Shaping a minibinder against COX assembly mitochondrial protein

A phenylalanine projects from a helix of COX assembly mitochondrial protein, near the middle of the site studied here. The target comes from jawed vertebrates, and the sequence shown may be just one domain. The binder is helical and 80 residues long. Nothing here rests on measurement: every structure and effect is predicted.

Target: MEPPPGTAEEPELRHVEKDVLIPKIMREKARELCSDKVQAFTKCCQESGFLMIVKCQQENAALKECLTTYYNDPAFYEECKIEYLKEREEFRATGIPAKQRQQKLPTSM

Starting binder: NNKKKEKKKIIIYFLIFRIKLLIKEAKKSKNKNKKKALINIAQIYLDILEDIIEDDDDEIDDEIKKLIAEIKKEIKKLKQ

Backbone model:
């Protein structure tokens, strides 16, 4: 087995990791962490009909502020990066991407 | 039914409006950290919009599809 570059230090992140995969985790986590504001905003829109531009301003502002807080927090980025790296290590160990790990495999072998 | 479809259509246009405002704010921002945050927030609103549409809703107007495609193109361009 060939030694990979950077095994003694944190490996450099690939372009797709920095620009696609980590941001995807960040979006999913921010949406979860602000889920009460997402639900309040969505419910207000559903109840207000075309009046939602006027009636749902507070709910939109609350959602935007919640998301802004997390995206401006360096600790939030680091948590998501750590989670991505953890998923990557699990994939390297099992060969199964995180989104498919829950499936039961046949035992025919 | 028509009443539920009309409400859904109104919500979709409202979310498109909110996303376009976020993109406009990102384009005007001189602070790159603020710009990056606004682009990512716009993407979250777009993800919410797409969940509301659902893949099996075949009755989305061609106009709405075009507007969503334009938003996706603008977000991709701002990320470069």
């Amino acid at each position: 087995m060939e030694p990979p570059p950077g095994t003694a230090e944190e490996p450099e992140l690939r372009h797709v990791e920095k620009d696609v995969l980590i941001p995807k985790i960040m979006r999913e986590k921010a949406r979860e962490l602000c889920s009460d504001k997402v639900q309040a905003f969505t419910k207000c829109c559903q109840e207000s009909g075309f009046l939602m531009i006027v009636k749902c301003q507070q709910e939109n502002a609350a959602l935007k502020e919640c998301l802004t807080t997390y995206y401006n927090d360096p600790a939030f980025y680091e948590e998501c990066k750590i989670e991505y790296l953890k998923e990557r290590e699990e994939f390297r160990a099992t060969g199964i991407p995180a989104k498919q790990r829950q499936q039961k495999l046949p035992t025919s072998m | 039914n028509n009443k539920k479809k009309e409400k859904k259509k109104i919500i979709i246009y409202f979310l498109i409006f909110r996303i376009k405002l976020l993109i406009k704010e990102a384009k005007k921002s001189k602070n790159k950290n603020k710009k990056k945050a606004l682009i990512n927030i716009a993407q979250i609103y777009l993800d919410i919009l797409e969940d509301i549409i659902e893949d099996d809703d075949d009755e989305i107007d061609d106009e709405i599809k075009k507007l969503i495609a334009e938003i996706k193109k603008e977000i991709k361009k701002l990320k470069q």

Each design is built on the current lead, initially the starting binder, and judged against it. Mutated residues always belong to the binder, and the partners they contact belong to the target.

Problem. Tyr45, on the second helix, rests against target Phe41 and Leu63 and hydrogen-bonds to Asn60. What does mutating tyrosine 45 to leucine do?

Solution. It is predicted to impair binding severely, and is dropped. No reliable placement emerges, perhaps because leucine offers neither tyrosine's reach nor a polar group.

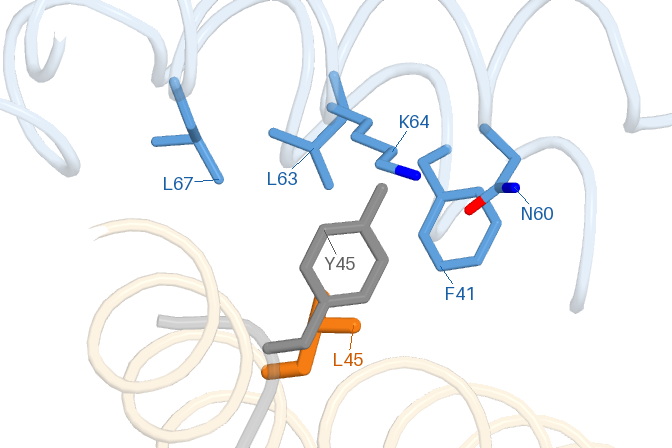
Tyrosine 45 to leucine near Phe41, Asn60 and Leu63, with the old side chain gray, the new one orange and target residues blue. Dashes in these pictures mark polar contacts in a single prediction; the text counts only contacts that most of the models share.

Problem. Lys7, on the first helix, hydrogen-bonds to the backbone of target Gln46. How does lysine 7 to tyrosine fare?

Solution. The mutation is predicted to be harmful, so lysine stays. Tyrosine only grazes Gln46, probably lacking the flexibility to reach its carbonyl.

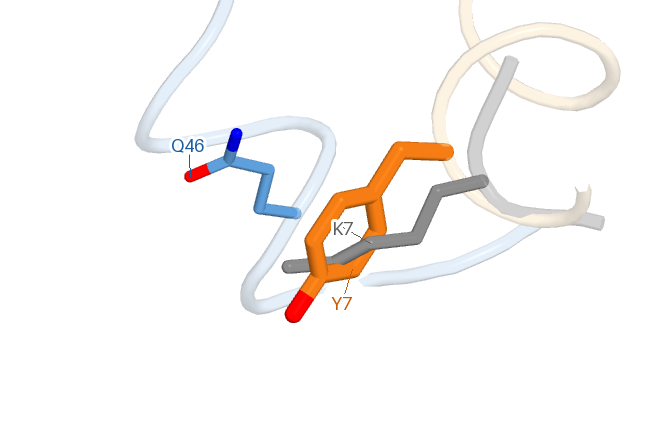
Lysine 7 to tyrosine beside Gln46, with the old binder overlaid on the new pose.

Problem. Ile11 contacts target Cys45, Gln46 and Met52, Gln43 contacts Arg27, and Tyr45 bonds to Asn60. What follows from isoleucine 11 to tyrosine, glutamine 43 to asparagine and tyrosine 45 to phenylalanine?

Solution. Together they are predicted to be highly deleterious, and are discarded. Tyr11 bonds to Thr42 but leaves Gln46 and Met52, Asn43 still meets Arg27, and Phe45 keeps its packing without the hydrogen bond. Either loss could matter.

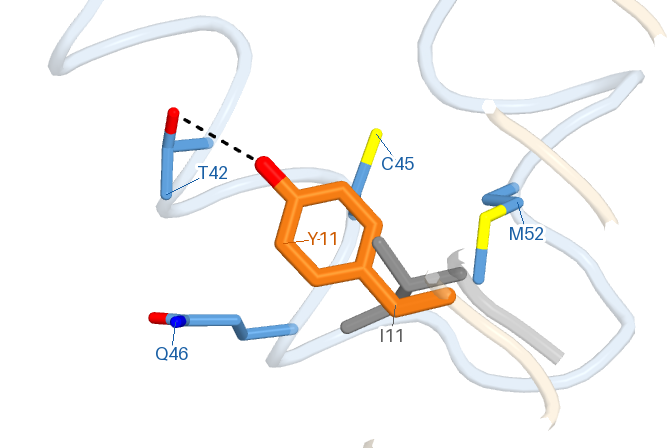
Isoleucine 11 to tyrosine among Thr42, Cys45, Gln46 and Met52.

Problem. Ile11 lies on target Met52, Leu22 leans on Lys64, and Asp47 pairs with Arg27. What about isoleucine 11 to phenylalanine, leucine 22 to aspartate and aspartate 47 to tryptophan?

Solution. This design is predicted to impair binding greatly and is set aside. With no dependable pose, contacts cannot identify the cause.

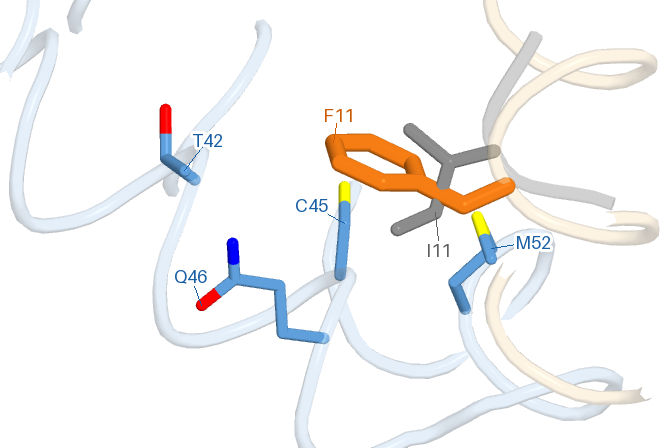
Isoleucine 11 to phenylalanine near Cys45, Gln46 and Met52.

Problem. Leu22, on the first helix, lies against target Lys64. What is the effect of leucine 22 to threonine?

Solution. It is predicted to be very harmful, so leucine remains. Thr22 makes no lasting contact, and binder Tyr45 loses Phe41 and Leu63. A short, polar side chain may support this region poorly.

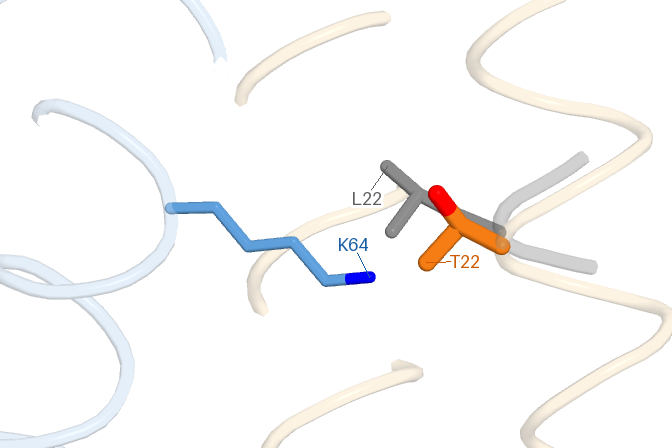
Leucine 22 to threonine beside Lys64.

Problem. Phe14, on the first helix, sits among target Phe41, Cys45, Met52 and Ile53. How does phenylalanine 14 to histidine compare?

Solution. Histidine is predicted to improve binding and enters the current lead. It keeps all those partners but Ile53, which now touches binder Phe17 and accepts a backbone hydrogen bond from binder Arg18. A more polar ring may suit a partly exposed spot.

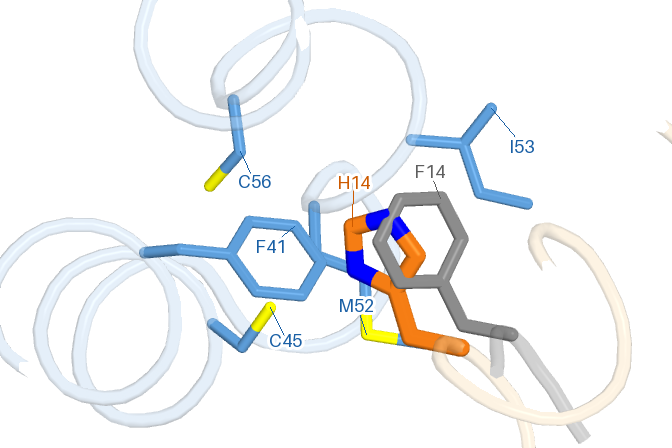
Phenylalanine 14 to histidine among Phe41, Cys45, Met52 and Ile53.

Problem. Leu22 still contacts target Lys64. What happens with leucine 22 to phenylalanine?

Solution. The change is predicted to be strongly deleterious and is rejected. The ring also touches Lys64, so contacts offer no explanation, though leucine's shape may matter.

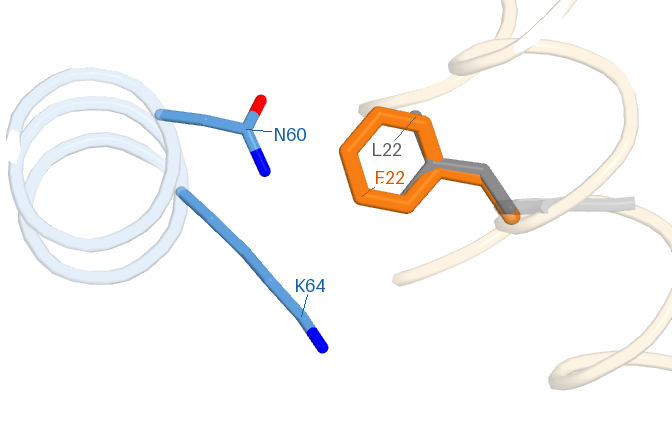
Leucine 22 to phenylalanine near Asn60 and Lys64.

Problem. His14 touches target Phe41, Cys45 and Met52. What does histidine 14 to tyrosine bring?

Solution. Tyrosine is predicted to be beneficial and joins the current lead. It regains Ile53, while binder Ile10 and Ile11 recover Phe50 and Met52, although Arg18's backbone bond goes. Tyrosine plausibly combines phenylalanine's coverage with histidine's polarity.

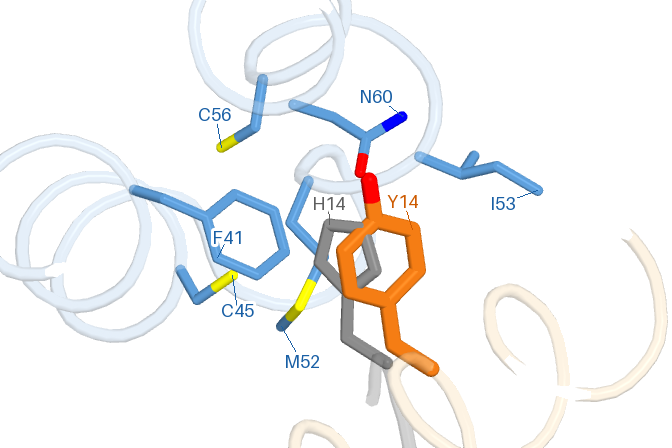
Histidine 14 to tyrosine among Phe41, Cys45, Met52 and Ile53.

Problem. Ile10 contacts target Phe50 and Met52, Asn40 contacts Tyr71, and Glu54 has no regular partner. What comes of isoleucine 10 to methionine, asparagine 40 to tryptophan and glutamate 54 to threonine?

Solution. The trio is predicted to improve binding and is carried forward. Trp40 spans Pro23, Met26, Arg27, Ala30, Leu67 and Tyr71 and bonds to Pro23's backbone. Met10 covers Gly49 and Phe50, Thr54 stays clear, and binder Asn33 gains a bond to Asn72. The added burial probably helps, but this design cannot divide the credit.

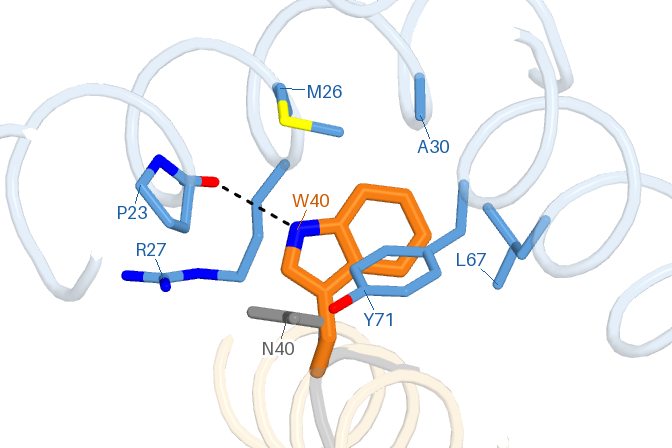
Asparagine 40 to tryptophan among Pro23, Met26, Arg27, Ala30, Leu67 and Tyr71.

Problem. Asp47, on the second helix, forms a salt bridge with target Arg27. What does aspartate 47 to tyrosine do?

Solution. It is predicted to be neutral, and the current lead stands. Tyrosine hydrogen-bonds to Arg27 and lies against both it and Arg31, apparently offsetting the lost charge pair.

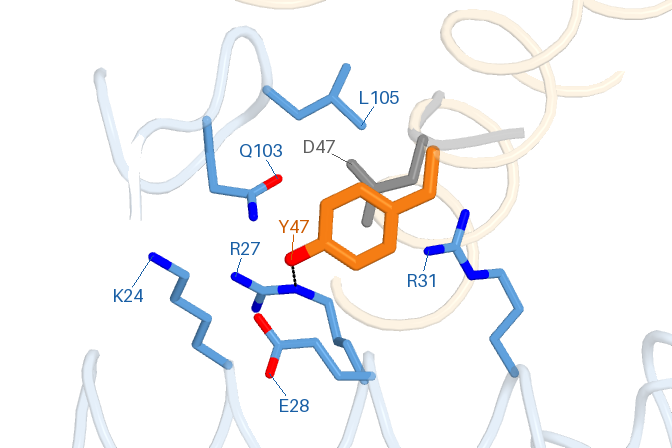
Aspartate 47 to tyrosine near Arg27 and Arg31.

Problem. Asn33 bonds to target Asn72, Trp40 lies between Pro23 and Tyr71, and Ile48 contacts Arg31 and Val38. How do asparagine 33 to leucine, tryptophan 40 to arginine and isoleucine 48 to arginine fare?

Solution. They are predicted to impair binding sharply, and none is kept. The binder docks differently, with all three positions disengaged. Target Arg27 and Arg31 may repel the added positive charges.

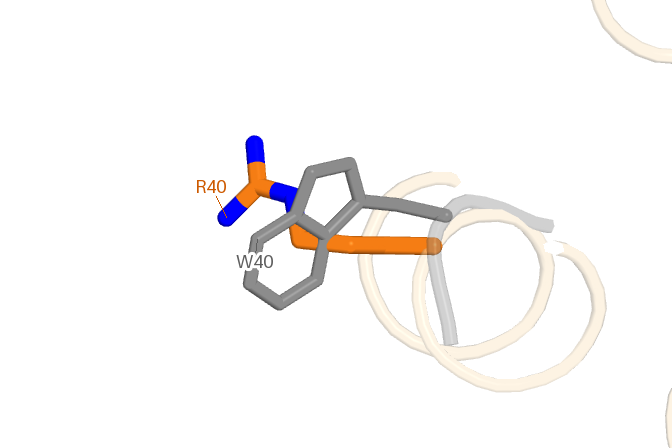
Tryptophan 40 to arginine, with the old binder overlaid on the new pose and no target residue near enough to draw.

Problem. Trp40 covers the target patch around Pro23, Met26 and Leu67. What about tryptophan 40 to methionine alone?

Solution. Methionine is predicted to be harmful, so tryptophan stays. Only Pro23 and Tyr71 remain in contact, and the backbone bond disappears, suggesting that the broad ring and its NH both count.

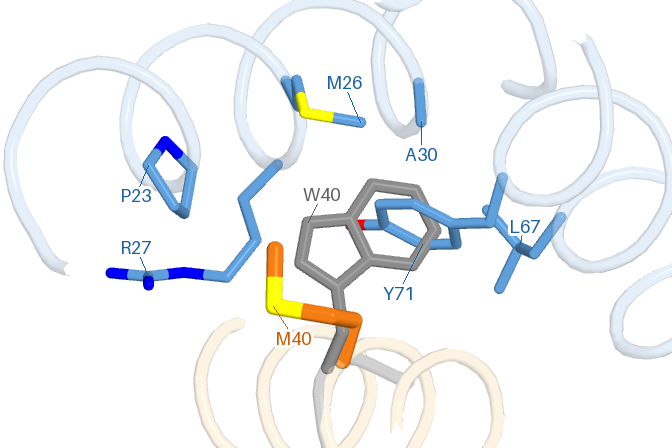
Tryptophan 40 to methionine near Pro23, Met26 and Tyr71.

Problem. Asp51, on the second helix, pairs with target Arg31. What follows from aspartate 51 to glutamate?

Solution. The swap is predicted to be harmless, but is not adopted. The salt bridge persists, presumably because flexible arginine accommodates either length.

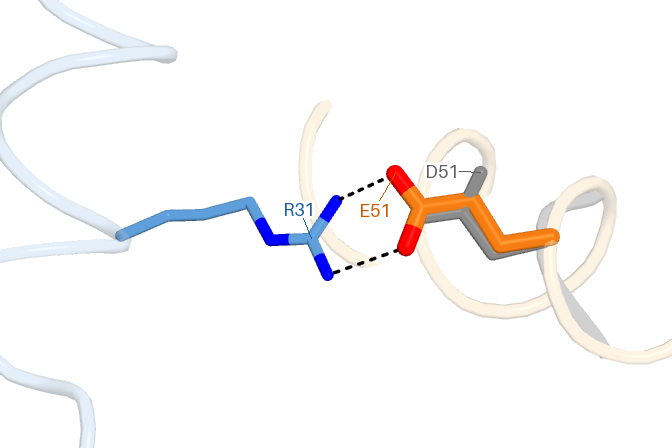
Aspartate 51 to glutamate beside Arg31.

Problem. Ile48 rests on target Arg31 and Val38. How does isoleucine 48 to leucine compare?

Solution. Binding is predicted to change little, and isoleucine remains. Leucine keeps Arg31 but loses Val38, a contact that seems dispensable.

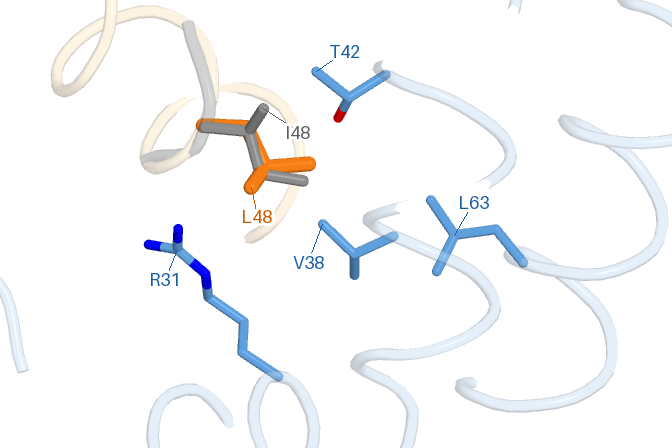
Isoleucine 48 to leucine near Arg31 and Val38.

Problem. Tyr45 contacts target Phe41 and Leu63 and bonds to Asn60's side chain and backbone. What does tyrosine 45 to tryptophan do?

Solution. Tryptophan is predicted to be neutral and is not retained. It adds Lys64 and Leu67 and keeps one bond to Asn60, so extra packing may balance the lost backbone bond.

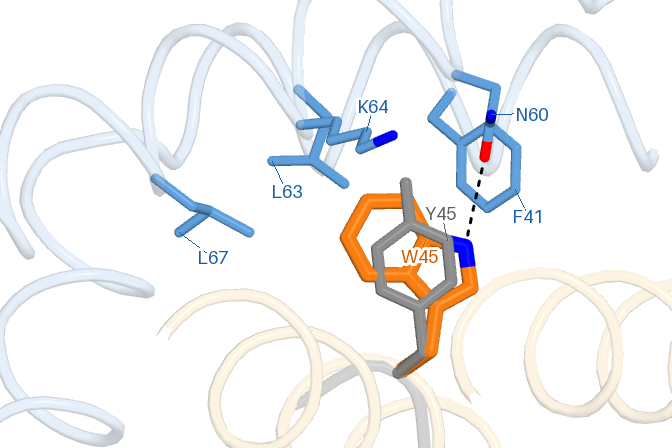
Tyrosine 45 to tryptophan among Phe41, Asn60, Leu63, Lys64 and Leu67.

Problem. Leu15 touches target Phe41, Arg18 touches Asn60, and Tyr45 meets both. What results from leucine 15 to valine, arginine 18 to asparagine and tyrosine 45 to glutamine?

Solution. The set is predicted to be harmless, leaving the current lead in place. Val15 keeps Phe41, while Asn18 and Gln45 only brush the target. The contacts do not explain this tolerance, but a ring at 45 is evidently not always required.

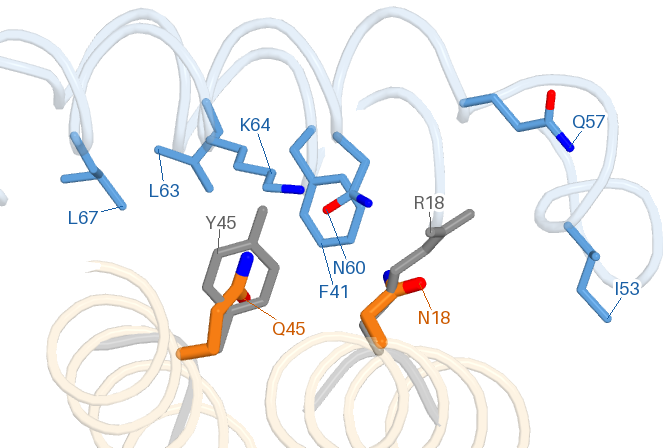
Tyrosine 45 to glutamine and arginine 18 to asparagine near Phe41, Asn60 and Leu63.

Problem. Ile11 contacts target Cys45, Gln46 and Met52, Ala37 contacts Tyr71, and Ile41 contacts Leu67 and Thr68. What about isoleucine 11 to asparagine, alanine 37 to glutamate and isoleucine 41 to asparagine?

Solution. The combination is predicted to be highly deleterious and is abandoned. Glu37 bonds to Asn72 and Asn41 to Thr68, but Asn11 leaves Met52, Asn41 leaves Leu67, and binder Glu25 loses its salt bridge with Lys64. The new bonds probably cannot repay the lost hydrophobic packing.

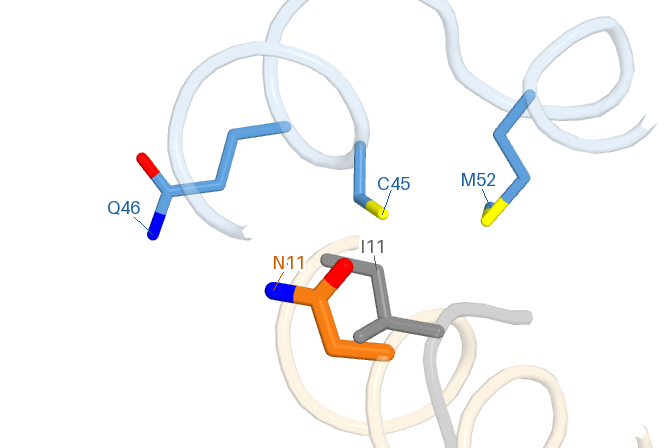
Isoleucine 11 to asparagine near Cys45, Gln46 and Met52.

Problem. Ile11 lies on target Met52, Lys36 grazes Tyr71, and Trp40 covers the Pro23 patch. How do isoleucine 11 to asparagine, lysine 36 to isoleucine and tryptophan 40 to methionine fare?

Solution. They are predicted to impair binding greatly and are not kept. The binder shifts: Asn11 bonds to backbone at Cys45 and Ser48, Ile36 meets Asp19 and Pro23, Met40 loses Ala30 and Leu67, and binder Tyr14 leaves Phe41. Weakening two hydrophobic contacts may loosen the pose.

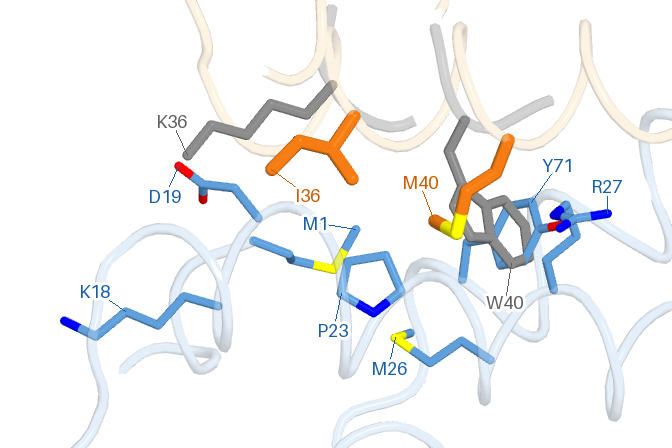
Tryptophan 40 to methionine and lysine 36 to isoleucine near Asp19, Pro23, Met26 and Tyr71.

The best design overall carries Met10, Tyr14, Trp40 and Thr54. It has a confidently modelled interface and is predicted to bind far better than the starting binder.

Final binder: NNKKKEKKKMIIYYLIFRIKLLIKEAKKSKNKNKKKALIWIAQIYLDILEDIITDDDDEIDDEIKKLIAEIKKEIKKLKQ

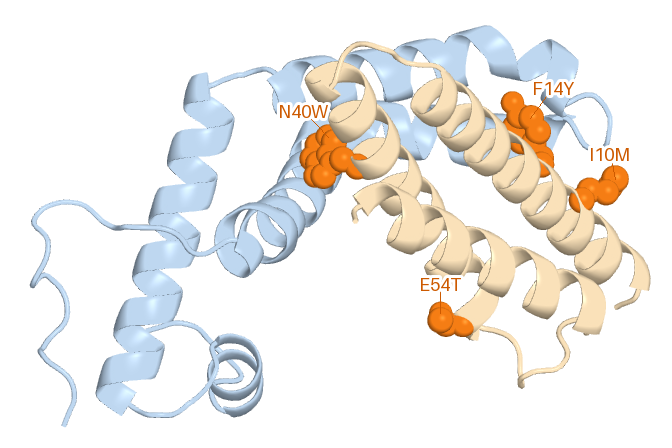
The final complex, with the target pale blue, the binder pale orange and side chains that differ from the start as orange spheres.

For this target, the predictions favor two aromatic anchors on the binder: Tyr14 against target Phe41, Cys45, Met52 and Ile53, and Trp40 between target Pro23 and Tyr71. They also favor Leu22 against Lys64 and Lys7 reaching Gln46's backbone. Binder position 45 appears to want a group capable of hydrogen bonding near Asn60, since tyrosine, tryptophan and, in combination, glutamine all serve. Isoleucines at 11 and 41 look worth keeping, although they were only changed alongside other mutations.

Facing target Arg27 and Arg31 there is more freedom, with aspartate or tyrosine at 47, either acid at 51, and isoleucine or leucine at 48. The predictions argue against leucine at 45, threonine or phenylalanine at 22, tyrosine at 7 and methionine at 40. Less certainly, they discourage positive charge near those arginines and polar replacements for the binder's interface isoleucines.